The target is a bacterial acyl-CoA thioesterase of the YbgC/FadM family.

Target sequence: MSRTDFVFPVRIHYEDTDAGGVVYHANYPRYMARTRTECLRELGHELVKLEQDFIFAVRSVSIDFLKPVFLNDLLQVHVTVARKGKTSLDIRHEIYRENIIVCHADVNVAGHVASSFRPQAIPFEVG

Starting nanobody, numbered sequentially along the chain: QVQLQESGGGLVQPGGSLRLSCAASGTTVRRSALGWYRQAPGKERELVASIYTADITEYAESVEGRFTISRDNVKNTLYLQMNSLKPEDTAMYYCRDFIRNSWGQGTQVTVSS

Co-folded model of the target and the binder:
Amino acid sequence: MSRTDFVFPVRIHYEDTDAGGVVYHANYPRYMARTRTECLRELGHELVKLEQDFIFAVRSVSIDFLKPVFLNDLLQVHVTVARKGKTSLDIRHEIYRENIIVCHADVNVAGHVASSFRPQAIPFEVG
Amino acid sequence: QVQLQESGGGLVQPGGSLRLSCAASGTTVRRSALGWYRQAPGKERELVASIYTADITEYAESVEGRFTISRDNVKNTLYLQMNSLKPEDTAMYYCRDFIRNSWGQGTQVTVSS
């Protein structure tokens, strides 16, 4: 891990896990999306939908699940803008427990007019 | 270039307190994601406390209630207040910047009677 743009914590609670205390794999995209939202908040863009009629929508997600995660684990969820285009971003997520990578993903998000869902150029600086 | 320098370690009796400092240069502690790790002899380095945007903090179960992470944006310094110290807290303590993946060189904390 040489560079990252943003990091946010996720503590694993009972509701995240199956009967054996292992995190359901379907939860990892939720942690990633929450972290992208917190990243936008840090950049000052938390109200862009209401103020600029703009929204990102996820176009594709590719996820590798590397190690199990358990109840009460503390995860660090990373965001890196790997590529920025006029209307889209390629985002890399890495999820760590301590110094151990447990999951990574590549996500493509695209900008849209929030009210009409038409494609739109990203109206602010990222990355 | 990011540089992190820890200080404030030392020898202390059980039940005592220490305050560790991590002075940052080449980066800012304001709004950064930072943490304190420790490594006892023969053990892996473990995260004990971390601080994120909006001053959200997280602690290892073994130190929660006894340790407090904080930062001073004016002095560009990260702190770890360690209270009610136990022999099990004996370790080399390191600060880390998660964004830059940078580490300090460490400061020794020894808790013994």

All structures and outcomes here come from computed predictions, with no affinity ever measured.

## Round 1

The binder received Thr53→Ser in CDR2 and Ile99→Ala in CDR3. Thr53 had rested against target Phe6 and Glu42, and Ile99 against target Thr4, Phe6 and Val7. The pair rendered the binder far less potent in the prediction, and no reliable complex emerged. Trimming two neighbours of target Phe6 may have left too little packing, though neither mutation could be blamed individually.

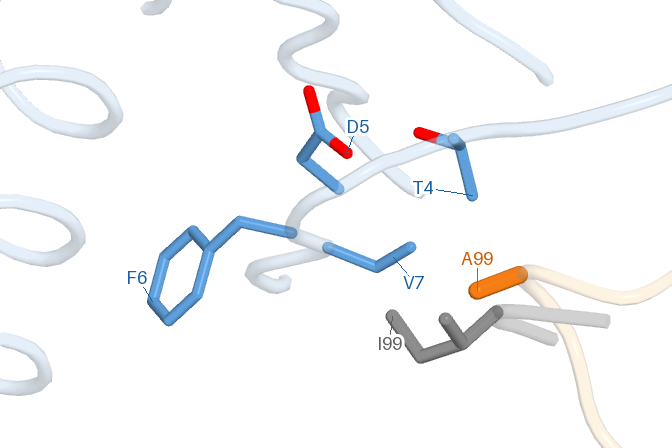
Ile99→Ala overlaid on the parent pose near target Thr4, Phe6 and Val7, with the old side chain gray, the new one orange and target residues blue. In every panel, a dashed line is a polar contact in that particular model; the discussion ignores those that don't recur across predictions.

## Round 2

Tyr52→Gln replaced a CDR2 residue that lay across target Val7, Phe8, Pro9 and Gln76 and hydrogen-bonded to Gln76. It came out far behind the parent sequence in predicted binding, without a dependable pose. Glutamine can form hydrogen bonds, but probably could not cover this largely nonpolar patch as a ring did.

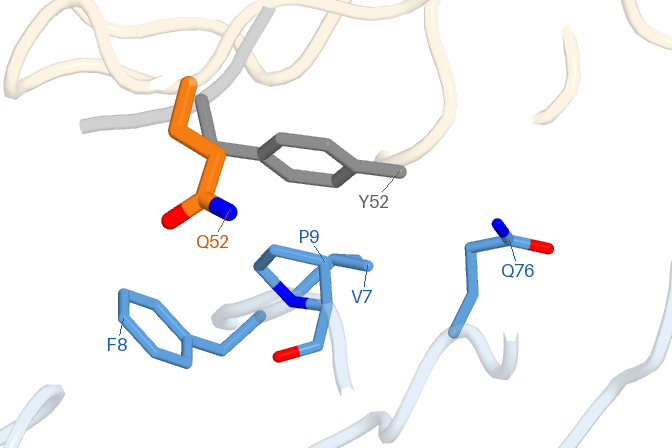
Tyr52→Gln overlaid on the parent pose, with target Val7, Phe8, Pro9 and Gln76.

## Round 3

Ile56→Leu and Tyr59→Gln both fell in CDR2, where Ile56 leaned on target Phe8 and Tyr59 made a backbone hydrogen bond to target Arg11. Bearing these mutations, the binder was predicted to bind less strongly, and its placement became uncertain. Leucine stays hydrophobic and glutamine keeps the same backbone, so the contacts offered no clear explanation.

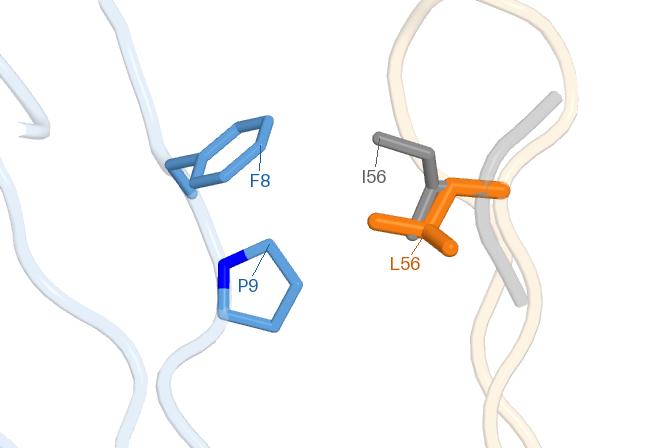
Ile56→Leu beside target Phe8 and Pro9.

## Round 4

Arg31→Glu in CDR1 was combined with Ile56→Phe. Arg31 had lain against target Glu42 in a salt bridge, while Ile56 met target Phe8. Next to the parent sequence, the variant was predicted to bind much worse, with no trustworthy docking. Placing an acid near another acid was one plausible cause, and crowding by the new ring was another.

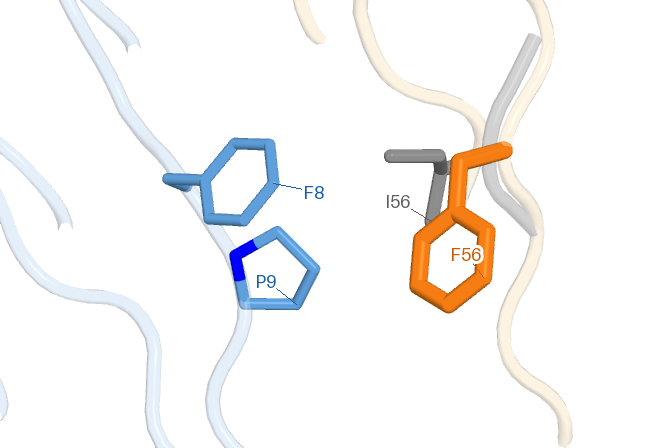
Ile56→Phe overlaid on the parent pose, with target Phe8 and Pro9.

## Round 5

Tyr52→Phe removed only the hydroxyl from the ring that covered target Val7, Phe8 and Pro9 and hydrogen-bonded to target Gln76. The computed verdict was strongly detrimental, and the binder no longer settled into a credible pose. So small a change suggested that the hydroxyl's bond helped fix the ring in place.

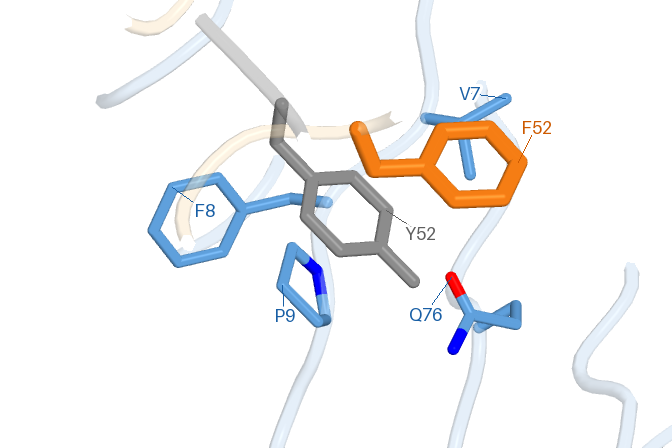
Tyr52→Phe among target Val7, Phe8, Pro9 and Gln76.

## Round 6

Arg31→Gln and Ile56→Gln put neutral amides in place of the binder's salt bridge to target Glu42 and its contact with target Phe8. The predicted effect was highly unfavorable, and the complex could not be modelled reliably. No charge repulsion was introduced this time, so the lost ion pair or the polar group beside Phe8 may have been enough.

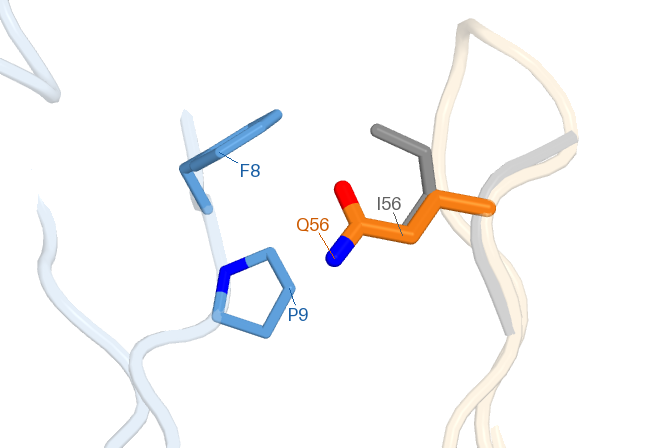
Ile56→Gln overlaid on the parent pose, with target Phe8 and Pro9.

## Round 7

Tyr52→Met came with Phe98→Gln in CDR3. Tyr52 spanned target Val7 through Pro9 and bonded to target Gln76, whereas Phe98 only grazed target Thr4, Val7 and His78. Together they made the binder much less potent in the calculation, leaving its orientation unresolved. Methionine has neither ring nor hydroxyl, which could have accounted for the loss without any contribution from position 98.

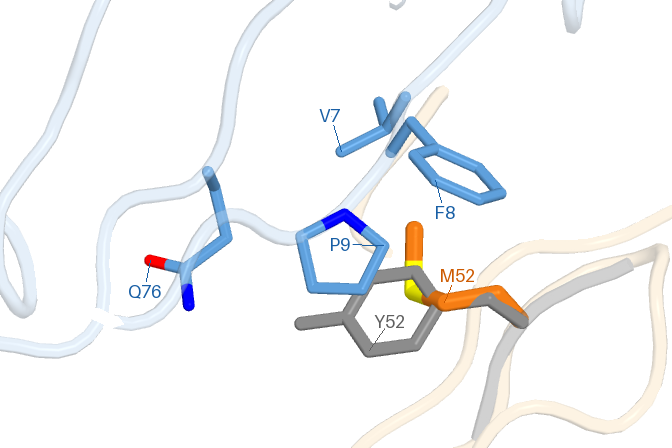
Tyr52→Met overlaid on the parent pose, with target Val7, Phe8, Pro9 and Gln76.

## Round 8

Arg31→Thr and Tyr52→Lys altered the binder's partner for target Glu42 and its ring over target Val7, Phe8, Pro9 and Gln76. The variant was predicted to fall well behind the parent sequence and had no convincing pose. Threonine cannot make a salt bridge, and lysine would bring charge onto a mostly hydrophobic surface, so either could have hurt.

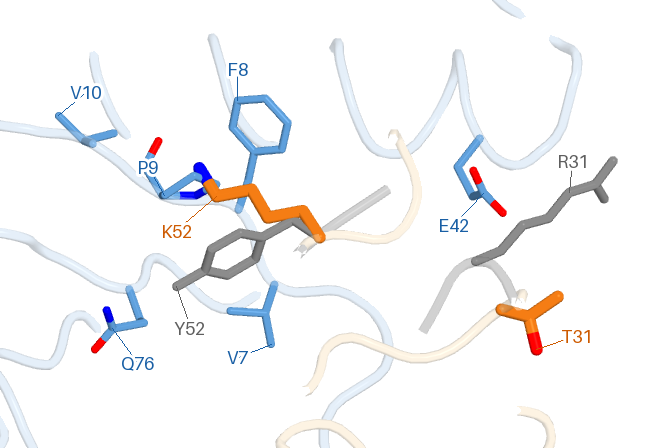
Tyr52→Lys and Arg31→Thr overlaid on the parent pose, with target Val7, Phe8, Pro9, Glu42 and Gln76.

## Round 9

Tyr52→Phe returned, now with Arg100→Asn in CDR3. Tyr52 supplied a hydrogen bond to target Gln76 along with its packing, while Arg100 merely brushed target Ser2. With both mutations, the binder was expected to bind far less strongly, and no secure pose was found. Since Tyr52→Phe had done as much alone, little could be learned about position 100.

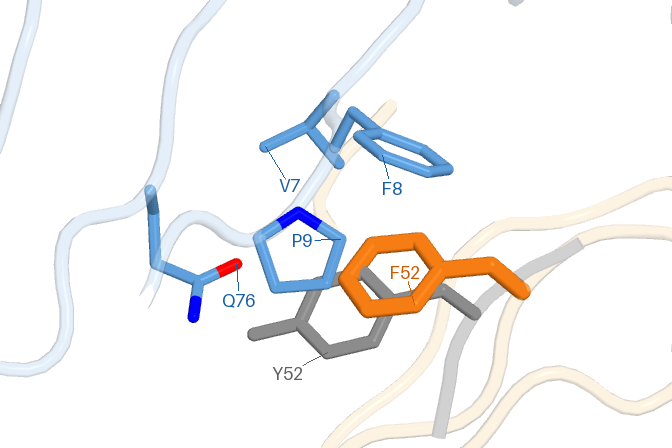
Tyr52→Phe with target Val7, Phe8, Pro9 and Gln76.

## Round 10

Here Tyr52→Phe, at the hydrogen bond to target Gln76, was paired with Glu58→Pro. Glu58, in CDR2, had sat against target Pro9 and Leu74 and formed a salt bridge with target Arg11. Compared with the parent sequence, predicted binding was much worse and the docking unreliable. Proline removes the charge and constrains the backbone, but any such cost was masked by the missing hydroxyl.

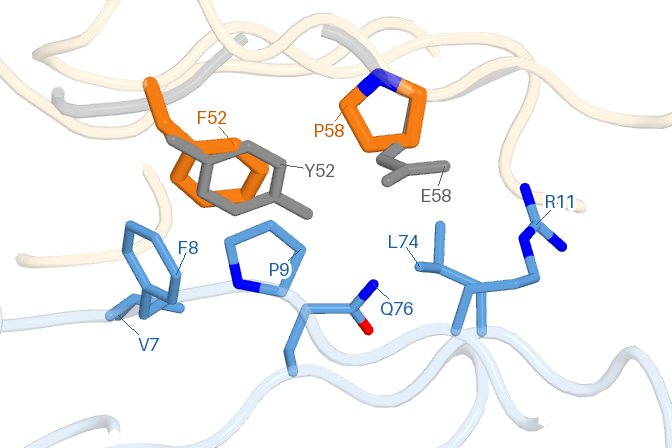
Tyr52→Phe and Glu58→Pro overlaid on the parent pose, with target Pro9, Arg11, Leu74 and Gln76.

## Round 11

Arg96→Gln changed a residue at the base of CDR3 that hydrogen-bonded to target Asn99. The calculation judged it severely detrimental and gave no firm placement. Glutamine is shorter and may not have reached Asn99. It also lacks the positive charge that might have suited the neighbouring target Glu98.

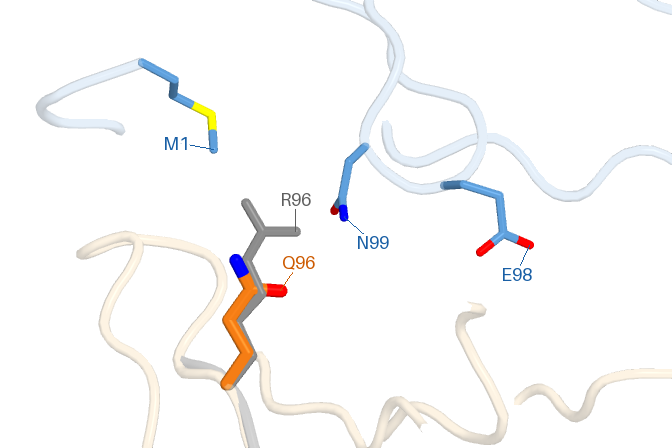
Arg96→Gln overlaid on the parent pose, with target Met1, Glu98 and Asn99.

## Round 12

Phe98→His exchanged one ring for another at a binder position in light contact with target Thr4, Val7 and His78. Its computed effect on binding was very unfavorable, and the pose was again in doubt. Such faint contacts hardly explained so large a loss, though the position may need a nonpolar side chain.

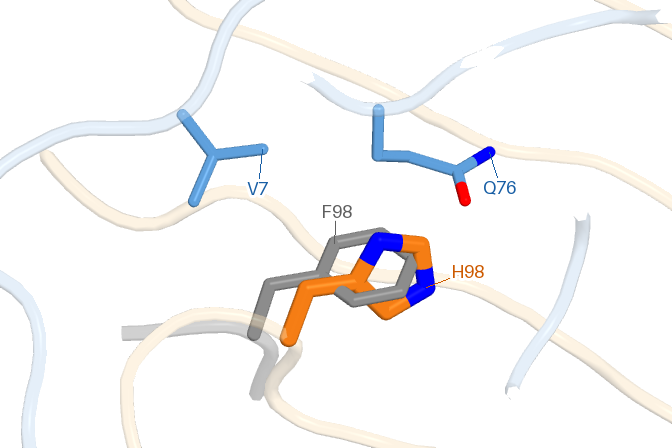
Phe98→His near target Val7 and Gln76.

## Round 13

Thr53→Ser was tried with Phe98→Met. Thr53 had pressed against target Phe6 and Glu42, and Phe98 had skimmed target Thr4, Val7 and His78. These mutations rendered the binder more potent in the prediction, and the variant became the parent sequence.

Ser53 kept the contact with Phe6 but gave up Glu42. Met98 settled against target Val7 and Gln76, and binder Ile99 gained a backbone-to-backbone hydrogen bond with target Thr4. Flexible methionine may have let CDR3 lie closer to the target, although the credit belonged to the pair.

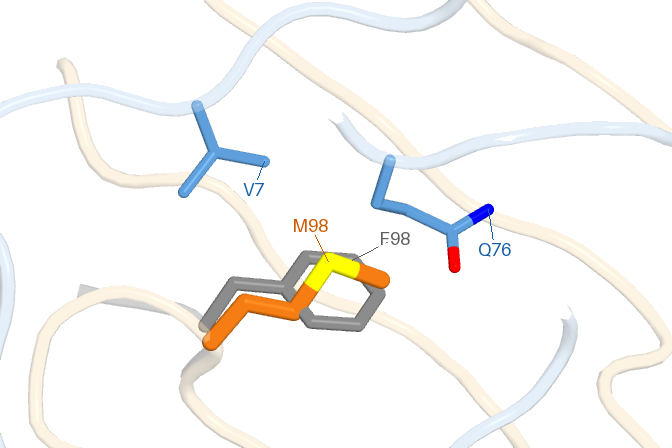
Phe98→Met near target Val7 and Gln76.

## Round 14

Arg100→Val replaced a binder residue that made only glancing contact with target Ser2 and Arg3. It came out ahead of the parent sequence in predicted binding and was carried forward. Val100 packed against Arg3, while binder Arg31 lost its packing on target Glu42. Removing a positive charge from beside the target's arginine probably helped, as may the closer fit.

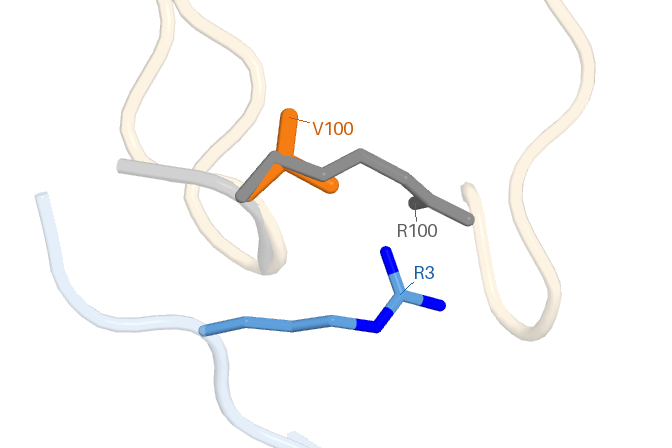
Arg100→Val beside target Arg3.

## Round 15

Tyr52→Phe was combined with Met98→Leu. Both original residues met target Val7 and Gln76, with Tyr52 also covering target Phe8 and Pro9 and hydrogen-bonding to Gln76. Carrying these mutations, the binder was modelled as binding far less strongly.

Phe52 still lay on Val7, Phe8 and Pro9 but lost Gln76 altogether, and Leu98 retained only Gln76. Binder Ala33 also came away from Val7, and binder Ser53 from target Phe6. This fitted the idea that the hydroxyl held the interface in register, though leucine may have added to the loosening.

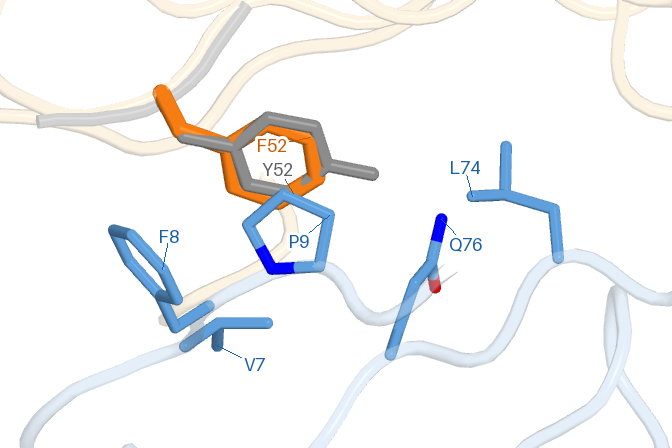
Tyr52→Phe with target Val7, Phe8, Pro9, Leu74 and Gln76.

## Round 16

Ser53→Glu and Ile99→Val changed two binder residues that touched target Phe6. Ile99 also met target Val7 and shared a backbone hydrogen bond with target Thr4. Beside the parent sequence, the variant was predicted to bind much worse. Glu53 kept Phe6 and reached target Glu42, bringing two negative charges close together. Val99 preserved the backbone bond but lost its packing. Repulsion was the likelier cause, though the two effects were not separated.

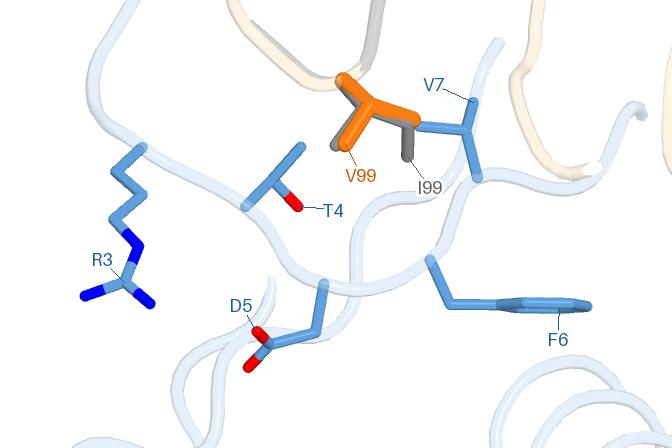
Ile99→Val alongside target Arg3 through Val7.

## Round 17

Ser50→Gly and Ser53→Leu both lay in CDR2, where Ser50 just reached target Leu74 and Ser53 rested on target Phe6. The predicted verdict was heavily detrimental, with no well-defined complex. Leucine may have been too bulky for position 53, or glycine may have made the start of the loop too flexible.

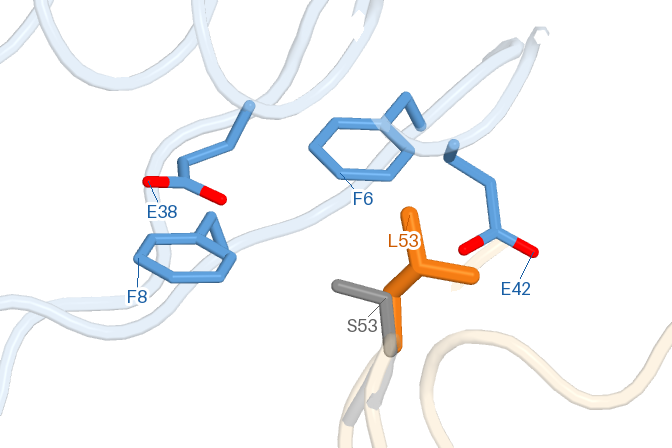
Ser53→Leu overlaid on the parent pose, with target Phe6, Phe8, Glu38 and Glu42.

## Round 18

Ile99→Ala was paired with Val100→Asp. Ile99 had contacted target Phe6 and Val7 and bonded through its backbone to target Thr4, while Val100 lay against target Arg3. The predicted effect on binding was favorable, and both mutations were kept.

Asp100 formed a salt bridge with Arg3, and Ala99 kept the backbone bond while giving up the packing. The new ion pair plausibly outweighed that loss. Ile99→Ala and Thr53→Ser had fared badly together in round 1, so their effect appeared to depend on the residues at binder positions 98 and 100.

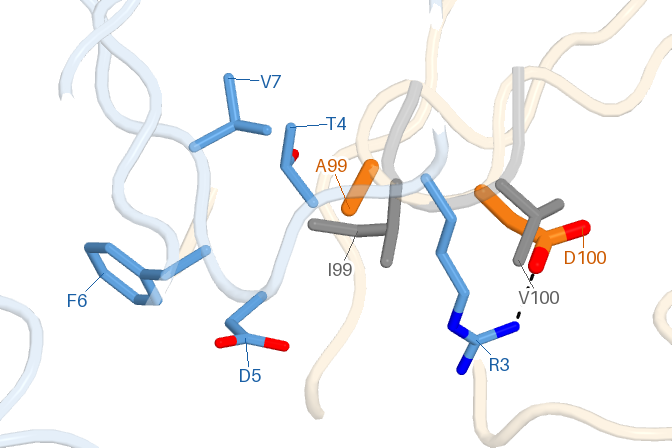
Ile99→Ala and Val100→Asp alongside target Arg3 through Val7.

## The final design and what the target wants

The best design carried Thr53→Ser, Phe98→Met, Ile99→Ala and Arg100→Asp relative to the start. It was predicted to bind far better than the starting nanobody, with a confidently modelled interface.

Final sequence: QVQLQESGGGLVQPGGSLRLSCAASGTTVRRSALGWYRQAPGKERELVASIYSADITEYAESVEGRFTISRDNVKNTLYLQMNSLKPEDTAMYYCRDMADNSWGQGTQVTVSS

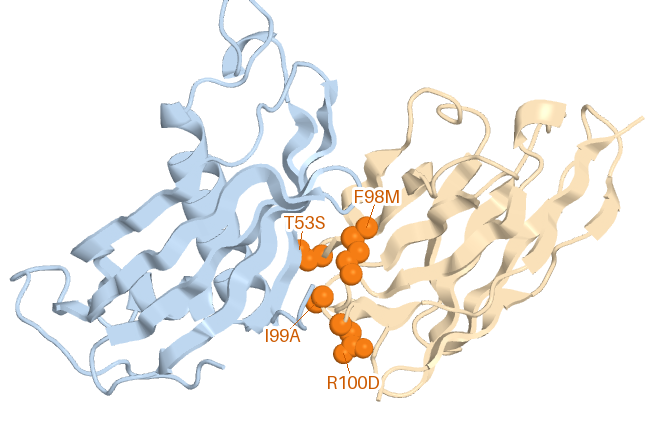
The whole final complex, with the target pale blue, the binder pale orange and side chains that differ from the start as orange spheres.

The predictions favored tyrosine at binder position 52, with its ring on target Val7, Phe8 and Pro9 and its hydrogen bond to target Gln76. They also favored keeping binder Arg96 for target Asn99. Binder Ile56 on target Phe8, and binder Glu58 and the Tyr59 backbone at target Arg11, persisted too, although none was mutated alone. The same caution applied to binder Arg31, whose contact with target Glu42 was absent from the final interface.

Along the target's N-terminal stretch, the models preferred a small, neutral residue at binder position 53, a flexible nonpolar one at 98, a backbone bond from 99 to target Thr4, and an acid at 100 facing target Arg3. They argued against any tested replacement for Tyr52, glutamine at 96 and histidine at 98, and probably against like charges beside target Arg3 or Glu42.